The target is a YCII-like protein from Pseudomonadota.

Target sequence: MYVVSLSYIVPLEEVEPHVPAHMAWLEQSYEAGIFLASGRKVPRTGGVILAQGERAALERCLREDPFAVHNLAAYEITEFVASKTVPGLDALKE

Starting minibinder: SDREFREAVIRLMQELARKIERASGERRRRLIRALAELAEDYEEIRDEEDQERFLSKLARVLQ

Backbone model:
Amino acid sequence: MYVVSLSYIVPLEEVEPHVPAHMAWLEQSYEAGIFLASGRKVPRTGGVILAQGERAALERCLREDPFAVHNLAAYEITEFVASKTVPGLDALKE
Amino acid sequence: SDREFREAVIRLMQELARKIERASGERRRRLIRALAELAEDYEEIRDEEDQERFLSKLARVLQ
Repeated sequence: MYVVSLSYIVPLEEVEPHVPAHMAWLEQSYEAGIFLASGRKVPRTGGVILAQGERAALERCLREDPFAVHNLAAYEITEFVASKTVPGLDALKE
Repeated sequence: SDREFREAVIRLMQELARKIERASGERRRRLIRALAELAEDYEEIRDEEDQERFLSKLARVLQ
């Protein structure tokens, strides 16, 4: 599994016009089964994505993010093994 | 259904992106303000009733 840390590298006002395309890309990535969860950082400096599957597929998916295409954000990928979960999240276990 | 909701969000958000890209001046500012409100509503969706209200609001912004 992967944690993706997305950080804005431009002022938020330059990000805002691209949010609709980003939201569409996000939903497409959920539909493809690559993304499991996501949300905004606190404070709002970017977002966090919980993802699964092959790393190469994730990297291709991230390159298609409108925020990546327009150079609005930087991405950091941390791979981990979900060896323990709460009840209700057993599907994440490896 | 969650699948139908996701497909509608993808289609309508792609259309909103195209409208913002083509818009300028006050029209563009109004679209971005409407988008900010939609983004807040999206994060608060909990059930199918919320989904339907969200899609209706998004469709009105696109009119």

Every structure and binding outcome here comes from prediction rather than measurement.

## Round 1: R6H

Mutant R6H; predicted target binding diminished. On binder helix 1, R6 lies against target E27, Y30 and E31 and forms a salt bridge with E27. The variant has no reliable pose, but histidine, shorter and mostly neutral, is probably a poor partner for this acidic patch. The starting design remains the parent sequence, the best so far and the basis for the next edit.

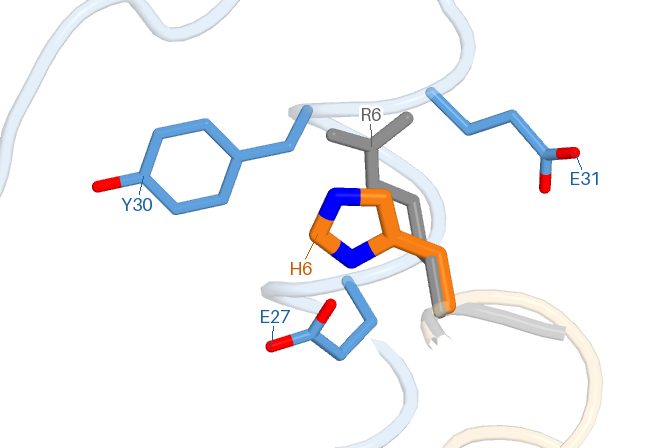
R6H beside target E27, Y30 and E31, with the old side chain gray, the new one orange and target residues blue. In every panel, a dashed line is a polar contact in that particular model; the discussion ignores those that don't recur across predictions.

## Round 2: A17L

A17L, applied to this binder, is predicted to yield a looser binder of the target. A17, on helix 1, rests against target P20 and A21. The variant cannot be placed with confidence, perhaps because leucine needs more room than this spot offers. Alanine stays.

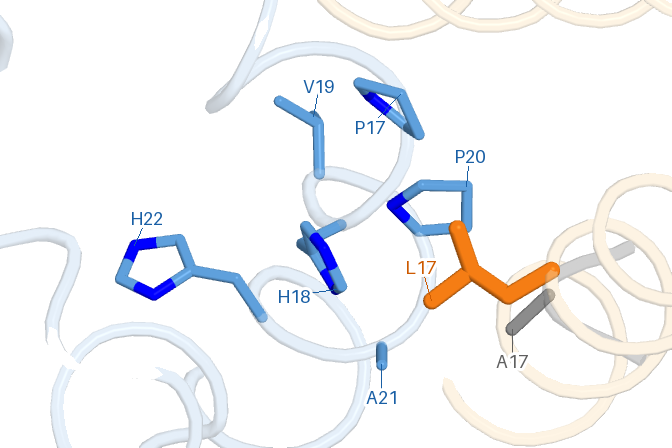
A17L laid onto the parent's pose, with target residues P17 through H22.

## Round 3: L35R

The L35R variant, set against the parent sequence, is a far weaker binder in the prediction. L35, on helix 2, covers target V19 and P20. No trustworthy pose emerges for arginine, whose charge would probably be costly to bury against these nonpolar residues. The edit is dropped.

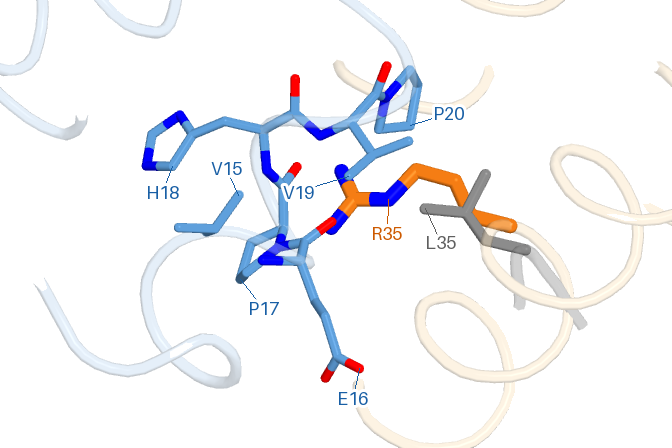
L35R laid onto the parent's pose, with target residues V15 through P20.

## Round 4: E7L

Mutant E7L; predicted target binding enhanced. E7, on helix 1, holds a negative charge close to target E31. Leucine only grazes E31, but binder R3 now meets that glutamate and forms a salt bridge with it. The gain therefore seems to come from relieved repulsion and better charge pairing more than from burial of leucine. E7L is carried forward.

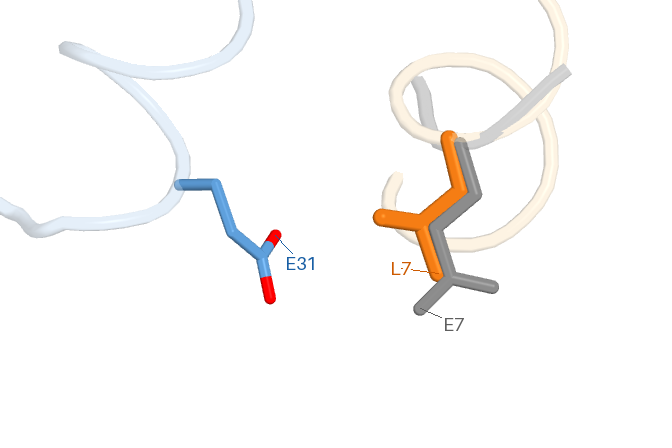
E7L beside target E31.

## Round 5: L16Y

L16Y, applied to this binder, yields a tighter binder in the model. Both side chains reach from helix 1 to target P20. Elsewhere, binder Q14 loses its packing with target A24, as does binder A17 with target P20. Aromatic rings often sit well on proline, but the contacts alone do not explain the gain. L16Y joins the parent sequence.

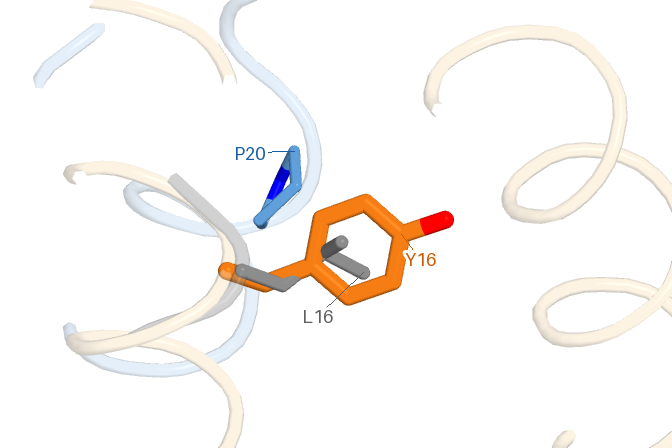
L16Y beside target P20.

## Round 6: Q14N

The Q14N variant, set against the parent sequence, is predicted to be an equivalent binder. Glutamine and asparagine at this helix 1 position both just brush target A24 and Q28, so shortening the side chain apparently costs little. Q14 stays.

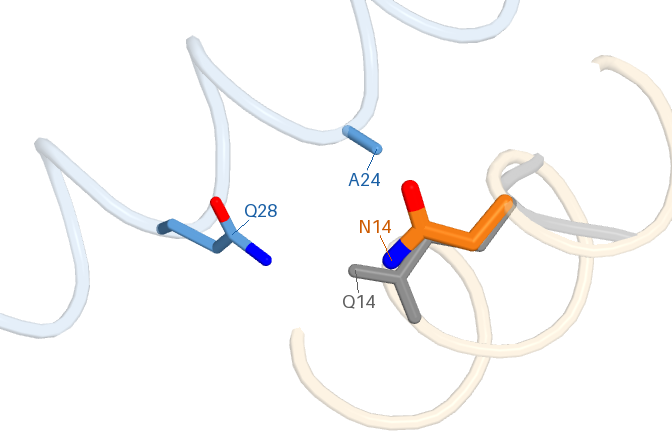
Q14N with target A24 and Q28.

## Round 7: D2R

Mutant D2R; predicted target binding preserved. At the start of helix 1, neither residue keeps a steady contact with the target, which probably explains why even a charge reversal is tolerated. The parent sequence is unchanged.

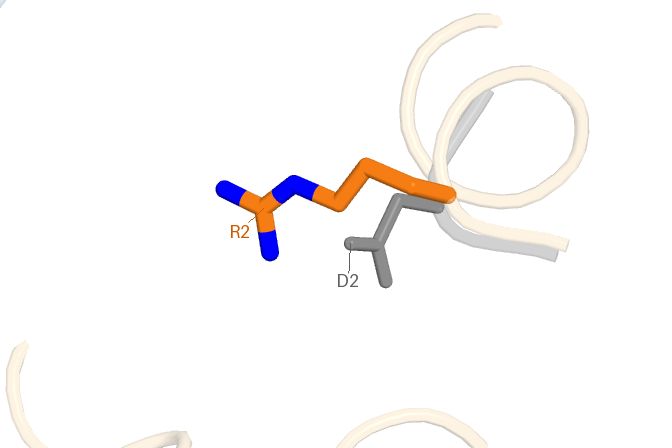
D2R, with no target residue near enough to draw.

## Round 8: M13E

M13E, applied to this binder, is expected to yield a far looser binder. M13 extends from helix 1 across target P20, M23 and A24. The variant has no dependable pose; a likely reason is that glutamate must shed water on this nonpolar patch without gaining a charged partner. M13 is retained.

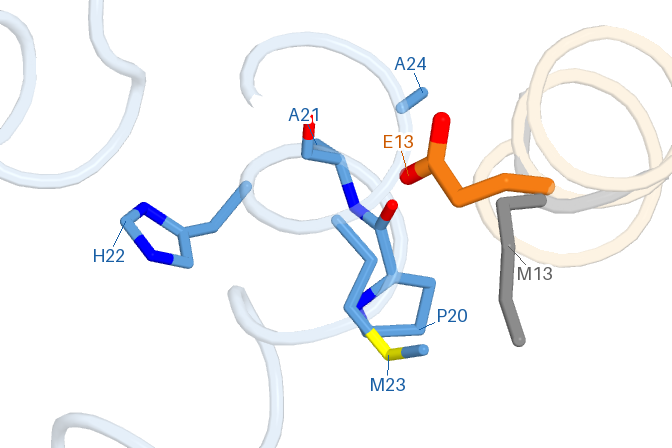
M13E laid onto the parent's pose, with target residues P20 through A24.

## Round 9: L35M

The L35M variant, set against the parent sequence, is computed to be a far stronger binder. Methionine touches the same target residues as leucine, V19 and P20, so new partners do not account for the gain. Its flexible, unbranched chain may settle where leucine's forked end fits awkwardly. L35M is carried forward.

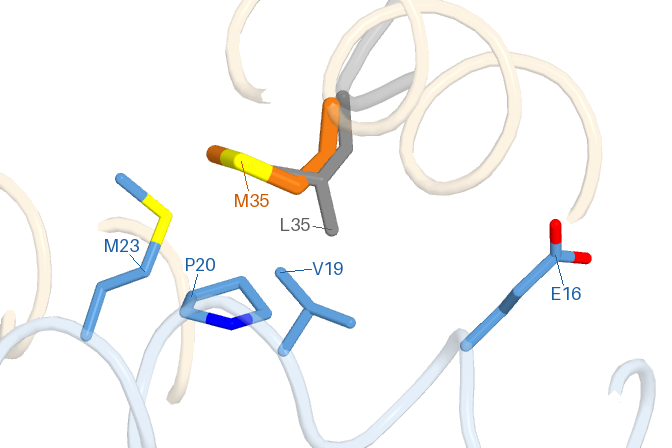
L35M with target E16, V19, P20 and M23.

## Round 10: R28M

Mutant R28M; predicted target binding diminished. Binder R28, on helix 2, only skims target P17, and methionine makes no lasting contact. So faint a contact hardly explains the loss. R28 stays.

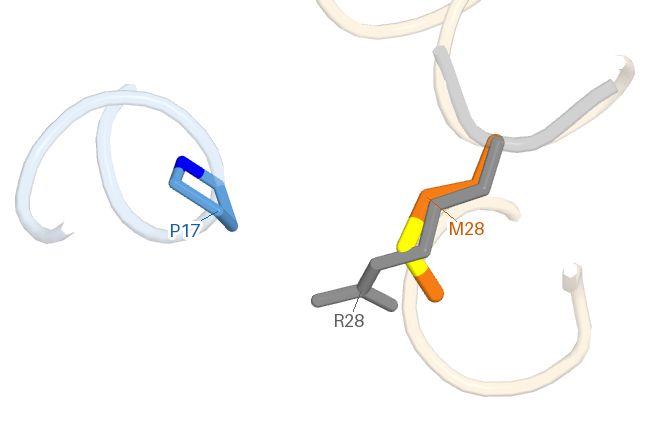
R28M near target P17.

## Round 11: M35A

M35A, applied to this binder, yields predicted binding about equal to that of the parent sequence. Alanine keeps the contact with target P20 and gives up V19. This suggests that avoiding a poor fit matters more here than filling space. The parent sequence keeps M35.

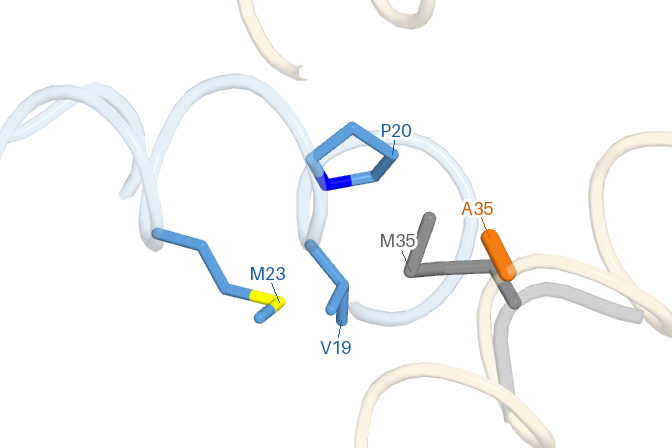
M35A with target V19, P20 and M23.

## Round 12: I32N

The I32N variant, set against the parent sequence, is modelled as a far weaker binder. I32, on helix 2, presses against target E16 and P17, whereas asparagine reaches only P17. Trading hydrocarbon for a polar amide probably weakens the packing at this end of the interface. I32 is kept.

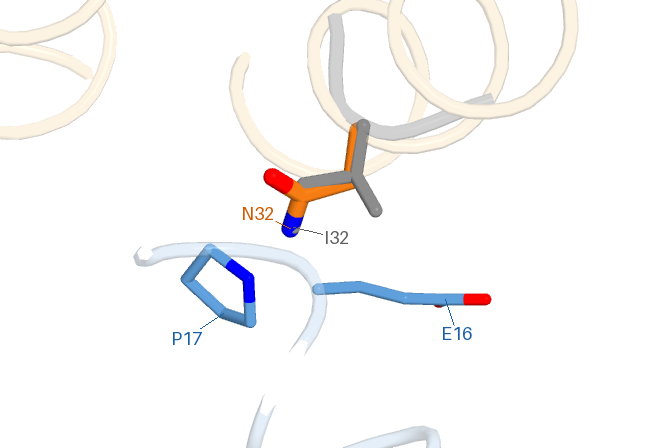
I32N with target E16 and P17.

## Round 13: I10N

Mutant I10N; predicted target binding diminished. I10, on helix 1, lies along target E27 and Q28, polar residues whose carbon stems still offer a packing surface. Asparagine instead hydrogen-bonds to the backbone of target A24, and binder R6 loses its packing with target E31. The new bond apparently does not repay these losses, and I10 stays.

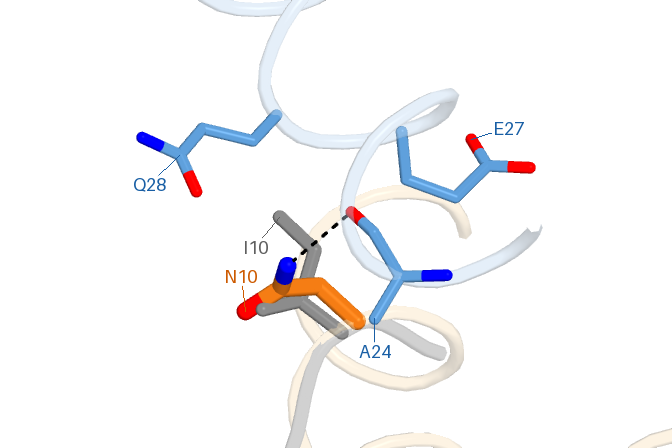
I10N with target A24, E27 and Q28.

## Round 14: Q14I

Q14I, applied to this binder, is predicted to yield a much looser binder. Q14 makes only glancing contact with target A24 and Q28, and the variant cannot be reliably placed, so the cause is uncertain. Since asparagine is tolerated, the position may need polarity or lack room for a branch next to the backbone. The edit is dropped.

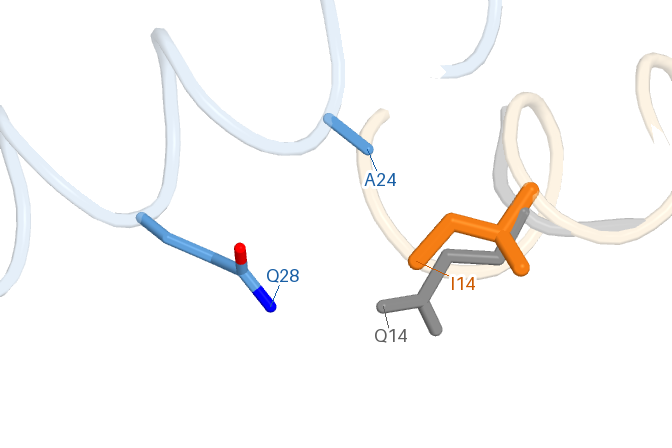
Q14I laid onto the parent's pose, with target A24 and Q28.

## Round 15: I10H

The I10H variant, set against the parent sequence, is expected to be a weaker binder. Histidine leans on target A24 in place of E27 and Q28, and binder R6 again loses its packing with target E31. Both polar replacements abandon the same contacts, which suggests that isoleucine's packing matters. I10 remains.

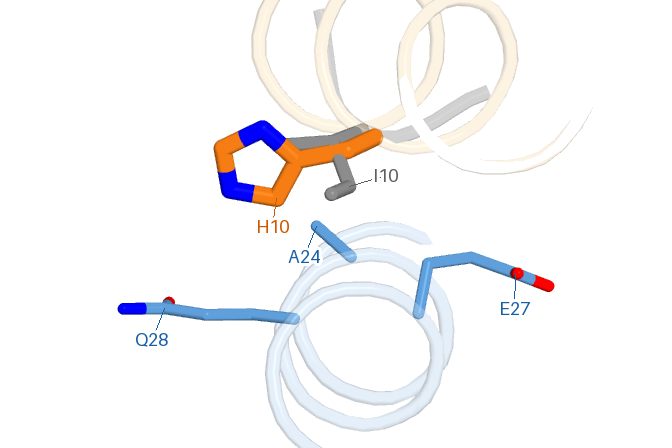
I10H with target A24, E27 and Q28.

## Round 16: V9T

Mutant V9T; predicted target binding preserved. Valine and threonine are similarly shaped, and both rest on target E27 from helix 1. Shape may count for more than polarity here. V9 stays.

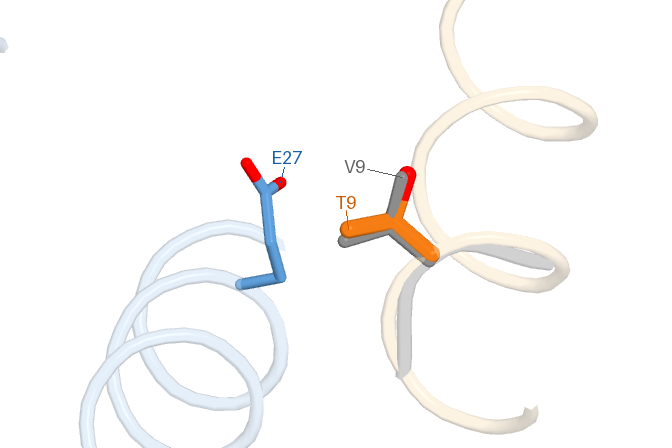
V9T beside target E27.

## Round 17: M35Y

M35Y, applied to this binder, yields a far looser binder in the prediction. Tyrosine keeps methionine's contacts with target V19 and P20 and adds M23, so touching more residues need not help. Given that alanine is tolerated, the rigid ring probably crowds a tight space. M35 is retained.

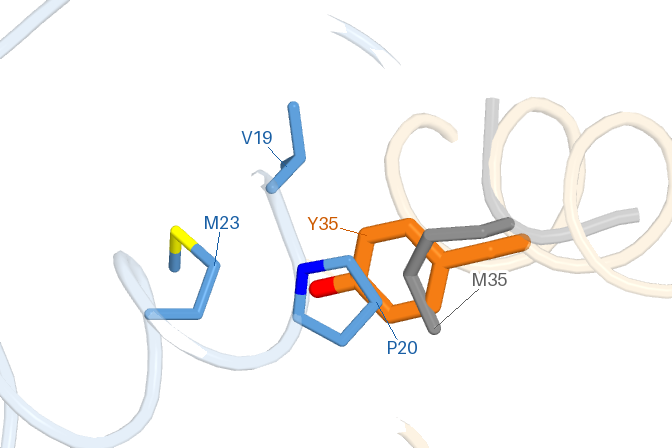
M35Y with target V19, P20 and M23.

## The final design

The best design of the series carries E7L, L16Y and L35M, and is predicted to bind far better than the start, with a confidently modelled interface.

Final sequence: SDREFRLAVIRLMQEYARKIERASGERRRRLIRAMAELAEDYEEIRDEEDQERFLSKLARVLQ

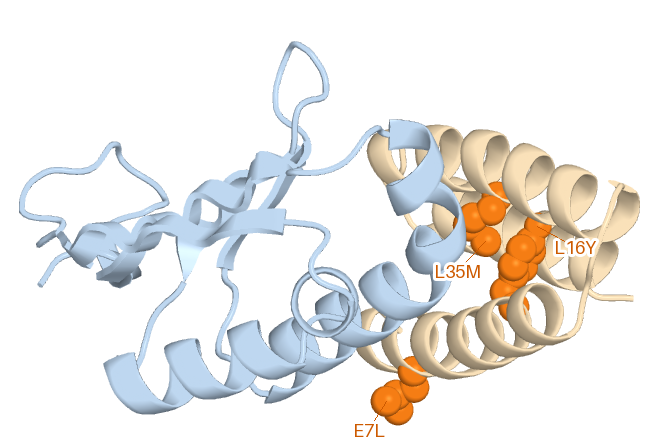
The final complex, with the target pale blue, the binder pale orange and the side chains changed by E7L, L16Y and L35M as orange spheres.

## What this target wants

The predictions favor well-fitted, largely nonpolar packing around target P20. Binder M13 spans target P20, M23 and A24, binder I32 covers target E16 and P17, and tyrosine is preferred to leucine at binder position 16. Position 35 does best with flexible methionine or small alanine, and position 17 with alanine rather than leucine.

Around target E27 and E31, the predictions favor arginine at binder position 6, isoleucine at 10 and an uncharged leucine at 7. In the final model, binder R3 and R6 both form salt bridges with target E31. Three further binder residues take part, though no edit tests them: I20 meets target P20, E40 pairs with target R40, and Y42 rests on target M23 while hydrogen-bonding to target E27.

Binder positions 2, 9 and 14 accept D2R, V9T and Q14N without predicted benefit. The predictions argue against charged or polar residues at binder positions 10, 13, 32 and 35, an acid at 7, isoleucine at 14, methionine at 28, and branched or rigid bulk at 17 and 35.